A lone histidine sits in the middle of this binding site, on a loop that runs from a pair of valines into a string of acidic side chains. It belongs to the target, a DUF7848 domain-containing protein from Streptomyces, and the sequence shown may be just one domain of it. The binder is an antibody Fv. Every structure and every change in binding here comes from a computer model judging predicted interfaces, with nothing measured.

Target: MRALLRHVVWRLGLASPVADLYAECVVCGERSPVVHDRDVEDGPEDWCIAHSGGHPSHRAFRAFVVSAWRTEPDDTVGDPSATG

Starting design: VH: QVQLQQSGTELMRPGASVKISCKAFGYTFTKRRMNWMKQRPGQGLDWIGYISPKSGDTTNNRKFKGKATLTVDRSSSTAYMELSSLTSEDSAVYYCARDAPTGRAGDYWGQGTLVTVSA VL: DIVLTQSPTYLAVSLGQRATISCRASESLYRTGNNDLHWYQQKPGQPPKLLIYRASNLASGIPARFSGSGSRTDFTLTINPVETDDVATYYCQQGWGEPITFGSGTKLEIK

A model of the two together, with the target as the first chain:
Amino acid sequence: MRALLRHVVWRLGLASPVADLYAECVVCGERSPVVHDRDVEDGPEDWCIAHSGGHPSHRAFRAFVVSAWRTEPDDTVGDPSATG
Amino acid sequence: QVQLQQSGTELMRPGASVKISCKAFGYTFTKRRMNWMKQRPGQGLDWIGYISPKSGDTTNNRKFKGKATLTVDRSSSTAYMELSSLTSEDSAVYYCARDAPTGRAGDYWGQGTLVTVSA
Amino acid sequence: DIVLTQSPTYLAVSLGQRATISCRASESLYRTGNNDLHWYQQKPGQPPKLLIYRASNLASGIPARFSGSGSRTDFTLTINPVETDDVATYYCQQGWGEPITFGSGTKLEIK
Repeated sequence: MRALLRHVVWRLGLASPVADLYAECVVCGERSPVVHDRDVEDGPEDWCIAHSGGHPSHRAFRAFVVSAWRTEPDDTVGDPSATG
Repeated sequence: QVQLQQSGTELMRPGASVKISCKAFGYTFTKRRMNWMKQRPGQGLDWIGYISPKSGDTTNNRKFKGKATLTVDRSSSTAYMELSSLTSEDSAVYYCARDAPTGRAGDYWGQGTLVTVSA
Repeated sequence: DIVLTQSPTYLAVSLGQRATISCRASESLYRTGNNDLHWYQQKPGQPPKLLIYRASNLASGIPARFSGSGSRTDFTLTINPVETDDVATYYCQQGWGEPITFGSGTKLEIK
């Protein structure tokens, strides 16, 4: 709810402090586990290597980074501008 | 076999500081974040924060900002939590817990360290 | 902060029957095909033990009579059949946001 005498400034931020990280095999469509840190044991990179080890013709992958975003009204008053 | 071994019970006076240790066994210490939790008697669990042993970067619950300081010693595979300016509100069992690989969950927990603050 | 509301606070169940514990989140915990909601068992004098991770995955070494279900904001832990070893307090926990938060707990007793 906005006051008639001021405008609301909107800001875009992260809705979560972490991103989802995973990989997908282009050949078969299988996906790695979803993790939130690149430097974890048995993450998407390790999964890709192991997947090719078990399926030697499967050598192409897509890597995904998925962020959660959220808008918020700025609690501080933005630059005042009066229209009409 | 993964194990987290915490330091023993601490009887403290108000205004003091205490440093609790959590030694990790059975896995590569730098590959998992370490969480810390507080549990007052008969009460639920509060997340204090976590630390990345690889980078030393920390994230603290704002509720504990200025109260808890998280550090690691990579050479001994040990995480530490220091609680400062102790009050009776800090009397609790404190747990370390290793972050699970796929989600932000504690898959292995230390046995807990009881801190009692009394006048 | 994401609030997790558990119900009931106390639950008494006969041996061999089904126990059902609810956890409701103030915001959706879903993204990328999974829900960042976990369940723990805690017995007196012991640390919590992970039972279920990401809503429905059984943790290593946990009996199949424990199961988790639900998505987004509404989650359920089911114990079927209940055994004497299950007398404990059960907590849900979300890892979606910061701070990480826990439910207030459900104490299971045998009738």

Binder residues carry H: for the heavy chain or L: for the light chain, and unprefixed residues are the target's. Numbering is sequential along each chain. Each mutant is made from, and compared with, the best design so far, called the incumbent.

## Mutant 1

What happens on changing H:arginine 32 to isoleucine, H:lysine 54 to arginine and L:aspartate 36 to asparagine?

The result is a large predicted loss. In the starting design, H:Lys54 forms a salt bridge with Asp39, while H:Arg32 grazes Glu41 and L:Asp36 grazes His36. The mutant cannot be placed reliably, so its contacts are unknown. Removing a positive charge near the acidic loop may hurt, but no mutation is tested alone.

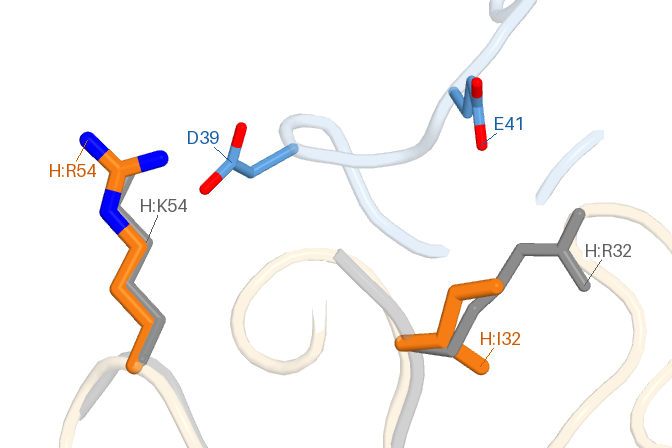
H:Lysine 54 to arginine and H:arginine 32 to isoleucine are laid onto the earlier pose near Asp39 and Glu41, with old side chains gray, new ones orange and target residues blue. Each close-up shows one of several predicted models, with close polar atoms joined by dashes; the discussion ignores those that don't recur across predictions.

## Mutant 2

How does the design fare with H:lysine 31 to tyrosine, H:proline 101 to lysine and L:glutamate 27 to tryptophan?

It makes a predicted gain. In CDR-H3, H:Pro101 only brushes Val35 and Glu41, whereas H:Lys101 lies against Glu41, hydrogen-bonds to its backbone and forms a salt bridge with Asp42. H:Tyr31 keeps the contact with Glu41, and L:Trp27 rests against Arg70 in place of a salt bridge. Nearby, H:Gly103 gains a backbone hydrogen bond to His36, though L:Arg54 loses its bond to the Val34 backbone. A lysine suits the acidic loop, but the credit belongs to the set. All three mutations enter the incumbent.

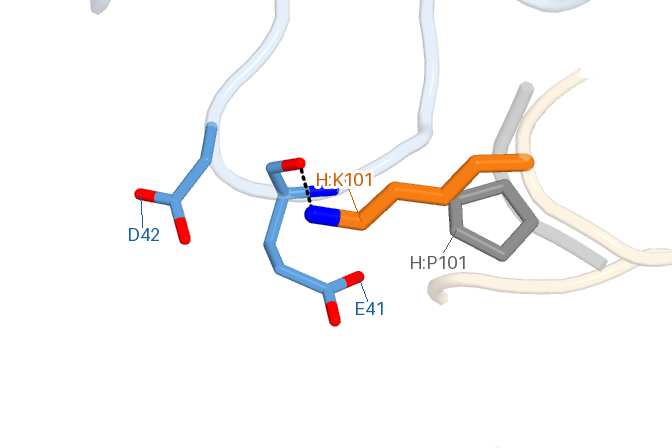
H:Proline 101 to lysine is shown with Glu41 and Asp42.

## Mutant 3

What follows from H:tyrosine 31 to leucine, H:arginine 33 to histidine and H:lysine 101 to isoleucine?

A predicted loss follows. H:Leu31 still meets Glu41, but H:His33 offers Asp37 only a hydrogen bond where arginine makes a salt bridge. H:Ile101 settles against Val40, giving up the lysine's bonds to Glu41 and Asp42. The likely cost is less positive charge facing the acidic loop.

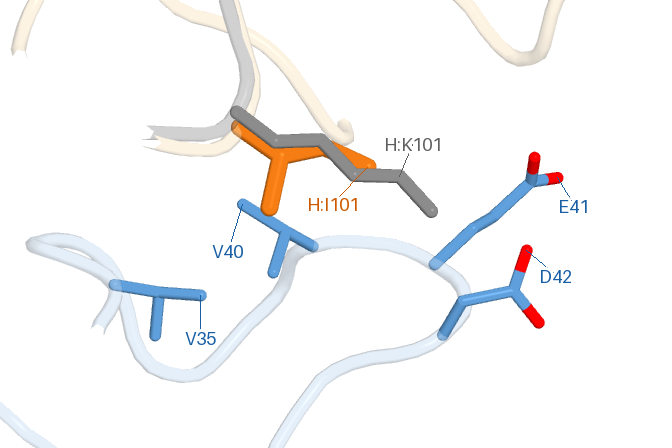
H:Lysine 101 to isoleucine is shown with Val35, Val40, Glu41 and Asp42.

## Mutant 4

Where do H:arginine 33 to asparagine, L:tryptophan 27 to aspartate and L:glycine 97 to alanine leave the design?

They bring a predicted loss. The short, neutral H:Asn33 loses Asp37 and merely skims Val18. L:Asp27 forms a salt bridge with Arg70 and L:Ala97 meets Ala15, but L:Arg31 loses its contacts with Ser16 and Val18. The new contacts apparently do not make up for the old ones.

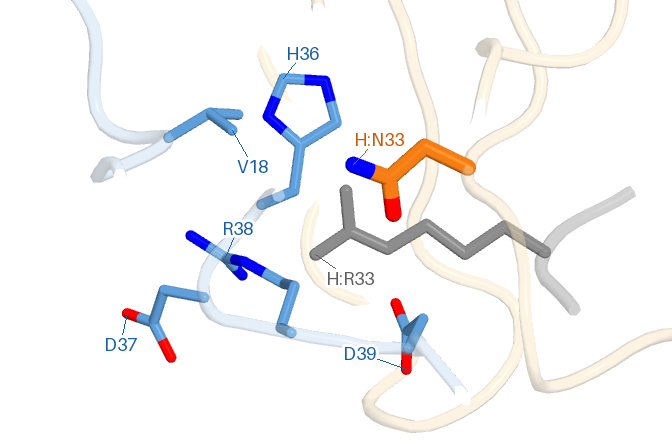
H:Arginine 33 to asparagine is shown with Val18, His36, Asp37 and Asp39.

## Mutant 5

What does L:arginine 31 to threonine do by itself?

It causes a large predicted loss. From CDR-L1, the arginine forms a salt bridge with Asp20, lies against Val18, and hydrogen-bonds to Ser16 and the Val18 backbone. The mutant has no dependable pose. Threonine lacks both the reach and the charge, which suggests that this arginine anchors the light chain.

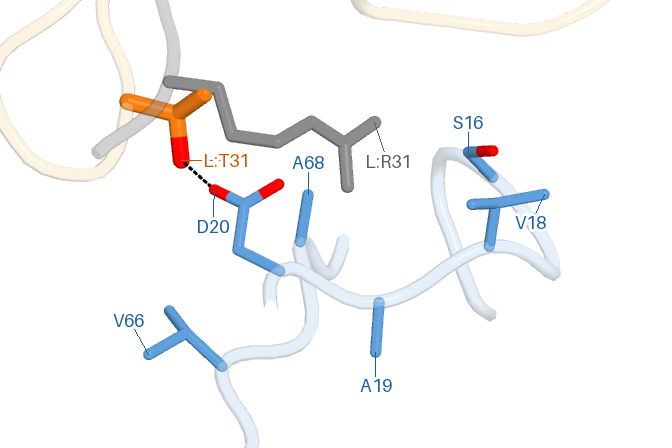
L:Arginine 31 to threonine is shown with Ser16, Val18 and Asp20.

## Mutant 6

What is the effect of H:glycine 103 to methionine?

The model gives a predicted loss. The glycine's backbone hydrogen bond to His36 gives way to a glancing touch, and H:Lys101 no longer rests against Glu41. A side chain here probably keeps CDR-H3 from sitting close to the target.

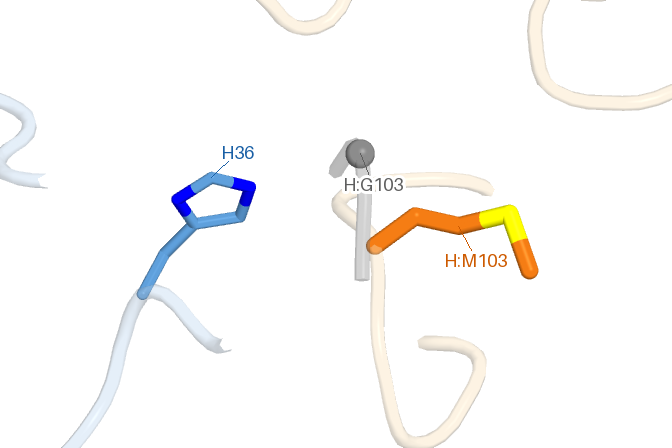
H:Glycine 103 to methionine is shown with His36.

## Mutant 7

How do H:arginine 32 to serine, H:lysine 101 to glutamate and H:glycine 103 to glutamine work out?

Together they produce a large predicted loss. H:Arg32 forms a salt bridge with Glu41 in the incumbent, while serine only brushes Asp39. Neither H:Glu101 nor H:Gln103 holds a lasting contact, so the bonds to Glu41, Asp42 and His36 go. Glutamate is probably repelled by the acidic loop, though its share cannot be separated.

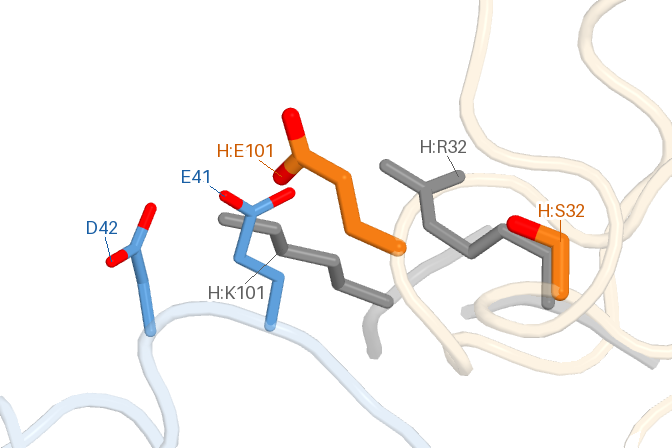
H:Lysine 101 to glutamate and H:arginine 32 to serine are shown with Glu41 and Asp42.

## Mutant 8

What comes of L:tryptophan 96 to phenylalanine?

Predicted binding is essentially unchanged. Like tryptophan, this CDR-L3 phenylalanine lies against Ala15, Ser16 and Ala68 and keeps the backbone hydrogen bond to Ser16. Some contacts shift elsewhere, including loss of the H:Lys101 salt bridge to Asp42. A smaller hydrophobic ring seems sufficient, but the incumbent keeps tryptophan.

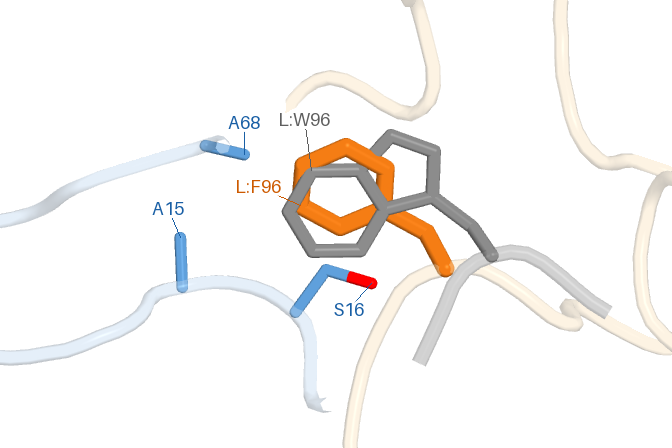
L:Tryptophan 96 to phenylalanine is shown with Ala15, Ser16 and Ala68.

## Mutant 9

What happens with L:threonine 32 to lysine, L:tryptophan 96 to glutamine and L:glycine 97 to histidine?

This mutant takes a large predicted loss. In the incumbent, L:Thr32 hydrogen-bonds to Asp20 and nestles against Tyr22 and Val34, L:Trp96 covers the alanines, and L:Gly97 grazes Ser16. The model finds no convincing arrangement for the mutant. Crowding by lysine or histidine and loss of the hydrophobic ring are all plausible causes.

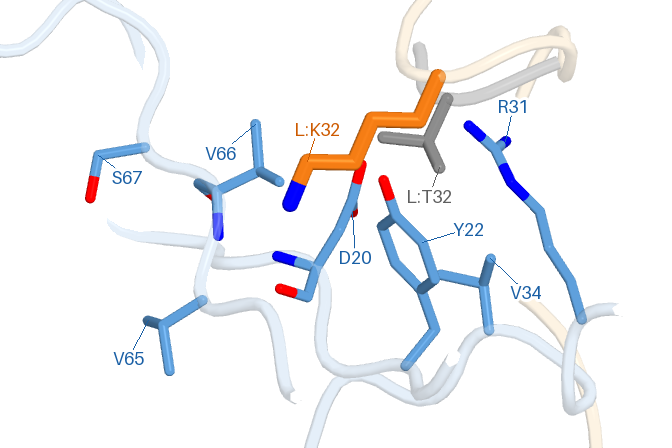
L:Threonine 32 to lysine is laid onto the earlier pose near Asp20, Tyr22 and Val34.

## Mutant 10

How does the incumbent respond to H:arginine 104 to tyrosine, L:tryptophan 27 to tyrosine and L:arginine 31 to leucine?

It suffers a large predicted loss. The original residues meet His36, Arg70 and Asp20, respectively, and the mutant's pose is too uncertain to read. Leucine cannot make the polar bonds of L:Arg31, and mutant 5 suggests that losing this arginine could suffice. Little can be concluded about either tyrosine.

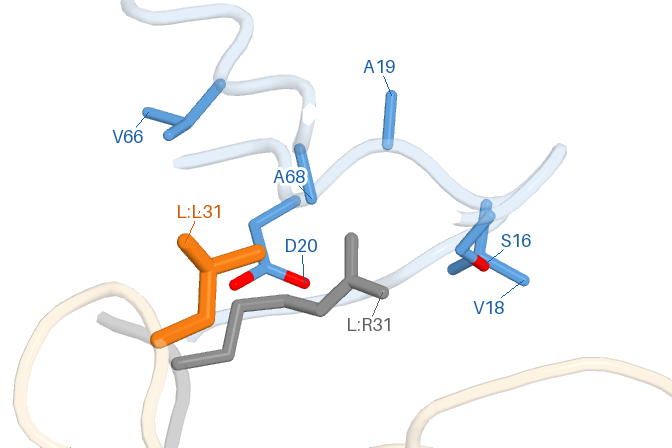
L:Arginine 31 to leucine is shown with Ser16, Val18 and Asp20.

## Mutant 11

What about L:tryptophan 96 to histidine?

A large predicted loss results, and no trustworthy pose remains. Since phenylalanine preserves the contacts with Ala15, Ser16 and Ala68, aromatic character alone seems not to be enough. Histidine is probably too small or too polar for this patch.

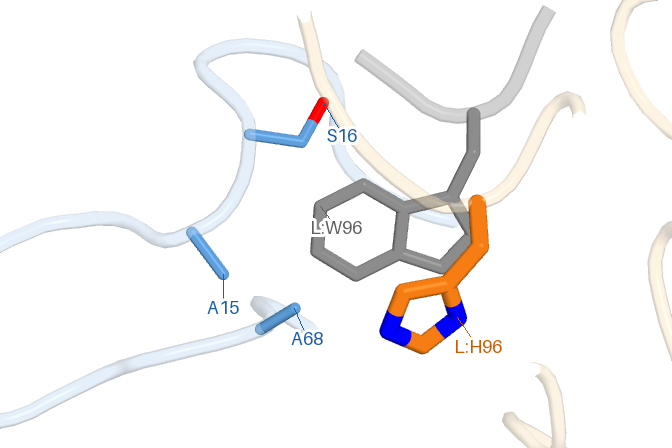
L:Tryptophan 96 to histidine is shown with Ala15, Ser16 and Ala68.

## Mutant 12

What do H:tyrosine 31 to isoleucine, H:glycine 103 to aspartate and L:threonine 32 to serine add up to?

They add up to a large predicted loss. H:Ile31 still meets Glu41, but H:Asp103 loses His36 and brings negative charge toward an acidic region. H:Lys101 also loses its bond to the Glu41 backbone. L:Ser32 keeps the hydrogen bond to Asp20 and adds a backbone bond to the target's Arg31, yet without threonine's methyl group it leaves Tyr22 and Val34. Either the aspartate or the serine could be the main cost.

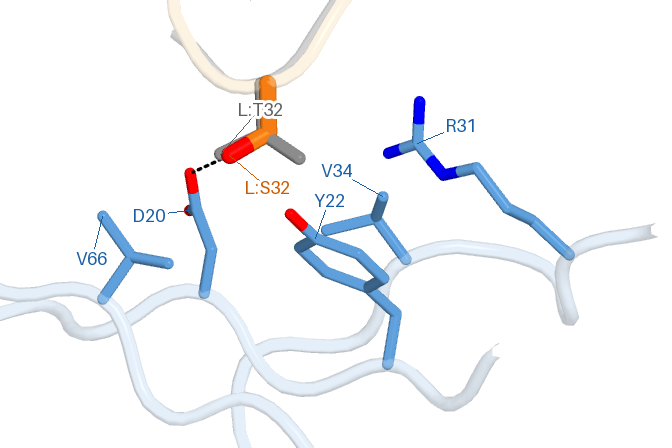
L:Threonine 32 to serine is shown with Asp20, Tyr22, Arg31 and Val34.

## Mutant 13

Where does H:threonine 102 to tyrosine lead?

It leads to a predicted gain. Threonine touches Val34, while the tyrosine spreads over Pro33 and Val35, a nonpolar stretch that suits a broad ring. L:Arg54 now hydrogen-bonds to the Val34 backbone and His36, and H:Lys101 gains Val40 while losing its salt bridge to Asp42. The benefit may come from both the ring and its resettled neighbors. The tyrosine joins the incumbent.

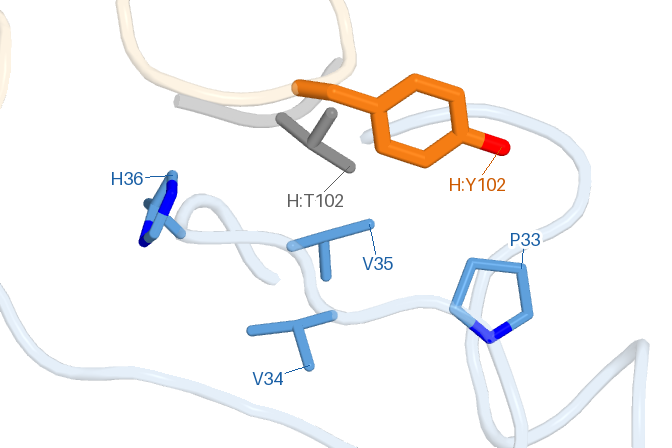
H:Threonine 102 to tyrosine is shown with Pro33, Val34, Val35 and His36.

## Mutant 14

What results from L:arginine 31 to leucine, L:tryptophan 96 to asparagine and L:glutamate 98 to valine?

The outcome is a large predicted loss. L:Leu31 only skims Asp20 and Ala68, and L:Asn96 scarcely reaches Ala15 and Ser16. L:Val98 trades Val18 for Ser16, stays on Pro17 and makes a backbone hydrogen bond with Ala15. H:Arg104 takes up a salt bridge with Asp20, but this apparently cannot replace the light chain's arginine and ring.

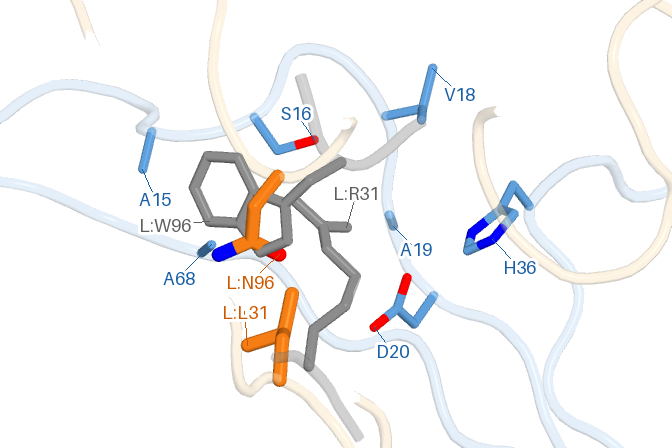
L:Arginine 31 to leucine and L:tryptophan 96 to asparagine are shown with Ala15, Ser16, Val18, Asp20 and Ala68.

## Mutant 15

How do H:arginine 104 to glutamine, L:arginine 31 to histidine and L:glutamate 98 to leucine fare?

They give a large predicted loss. The incumbent has H:Arg104 against His36, L:Arg31 paired with Asp20, and L:Glu98 against Pro17 and Val18. The mutant's position is unresolved. Histidine, shorter and mostly neutral, is probably a poor partner for Asp20, although the other mutations may contribute.

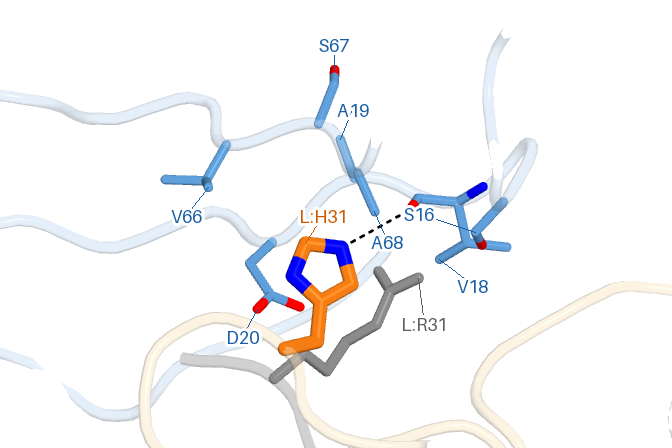
L:Arginine 31 to histidine is shown with Ser16, Val18 and Asp20.

## Mutant 16

What is the effect of H:arginine 33 to asparagine, H:tyrosine 102 to lysine and L:arginine 54 to glutamate?

The effect is a large predicted loss. H:Asn33 lets go of Asp37, L:Glu54 loses the CDR-L2 hydrogen bonds to Val34 and His36, and H:Lys102 keeps Pro33 but not Val35. H:Lys101 regains Asp42, yet its bond to the Glu41 backbone goes, as does that of H:Gly103 to His36. The hold on the whole loop seems to loosen.

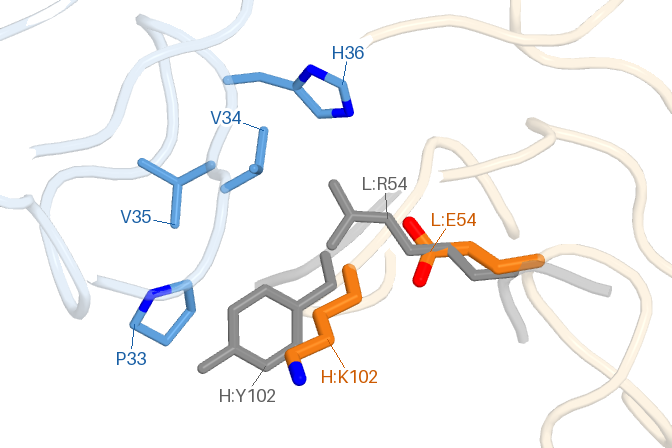
H:Tyrosine 102 to lysine and L:arginine 54 to glutamate are shown with Pro33, Val34, Val35 and His36.

## The resulting design

Mutant 13 is the best overall, carrying H:Tyr31, H:Lys101, H:Tyr102 and L:Trp27. It shows a large predicted gain over the start, with moderate confidence in its modelled interface.

Final design: VH: QVQLQQSGTELMRPGASVKISCKAFGYTFTYRRMNWMKQRPGQGLDWIGYISPKSGDTTNNRKFKGKATLTVDRSSSTAYMELSSLTSEDSAVYYCARDAKYGRAGDYWGQGTLVTVSA VL: DIVLTQSPTYLAVSLGQRATISCRASWSLYRTGNNDLHWYQQKPGQPPKLLIYRASNLASGIPARFSGSGSRTDFTLTINPVETDDVATYYCQQGWGEPITFGSGTKLEIK

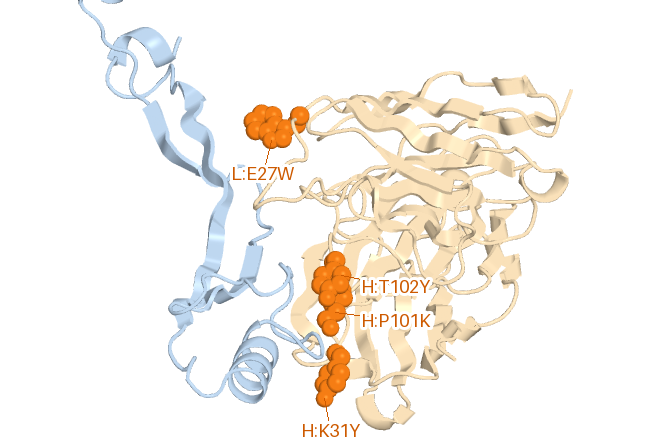
The whole final complex shows the target in pale blue and the binder in pale orange, with side chains that differ from the start as orange spheres.

## What the target wants

The predictions favor positive charge facing the target's acidic residues. The clearest case is L:Arg31 at Asp20, where every mutant lacking the arginine shows a large predicted loss. H:Arg32, H:Arg33, H:Lys54 and H:Lys101 line Asp37, Asp39 and Glu41, and L:Arg54 bonds to Val34 and His36, though these positions change only in combinations.

They also favor hydrophobic rings on the nonpolar patches: tryptophan or phenylalanine at L:96 against Ala15 and Ala68, and tyrosine at H:102 against Pro33 and Val35. Glycine is preferred at H:103, where the backbone meets His36. Less certainly, threonine suits L:32, pairing a hydroxyl for Asp20 with a methyl for Tyr22 and Val34.

On the same computed evidence, avoid short or neutral replacements for L:Arg31, polar residues at L:96, a side chain at H:103, and added negative charge near the acidic loop.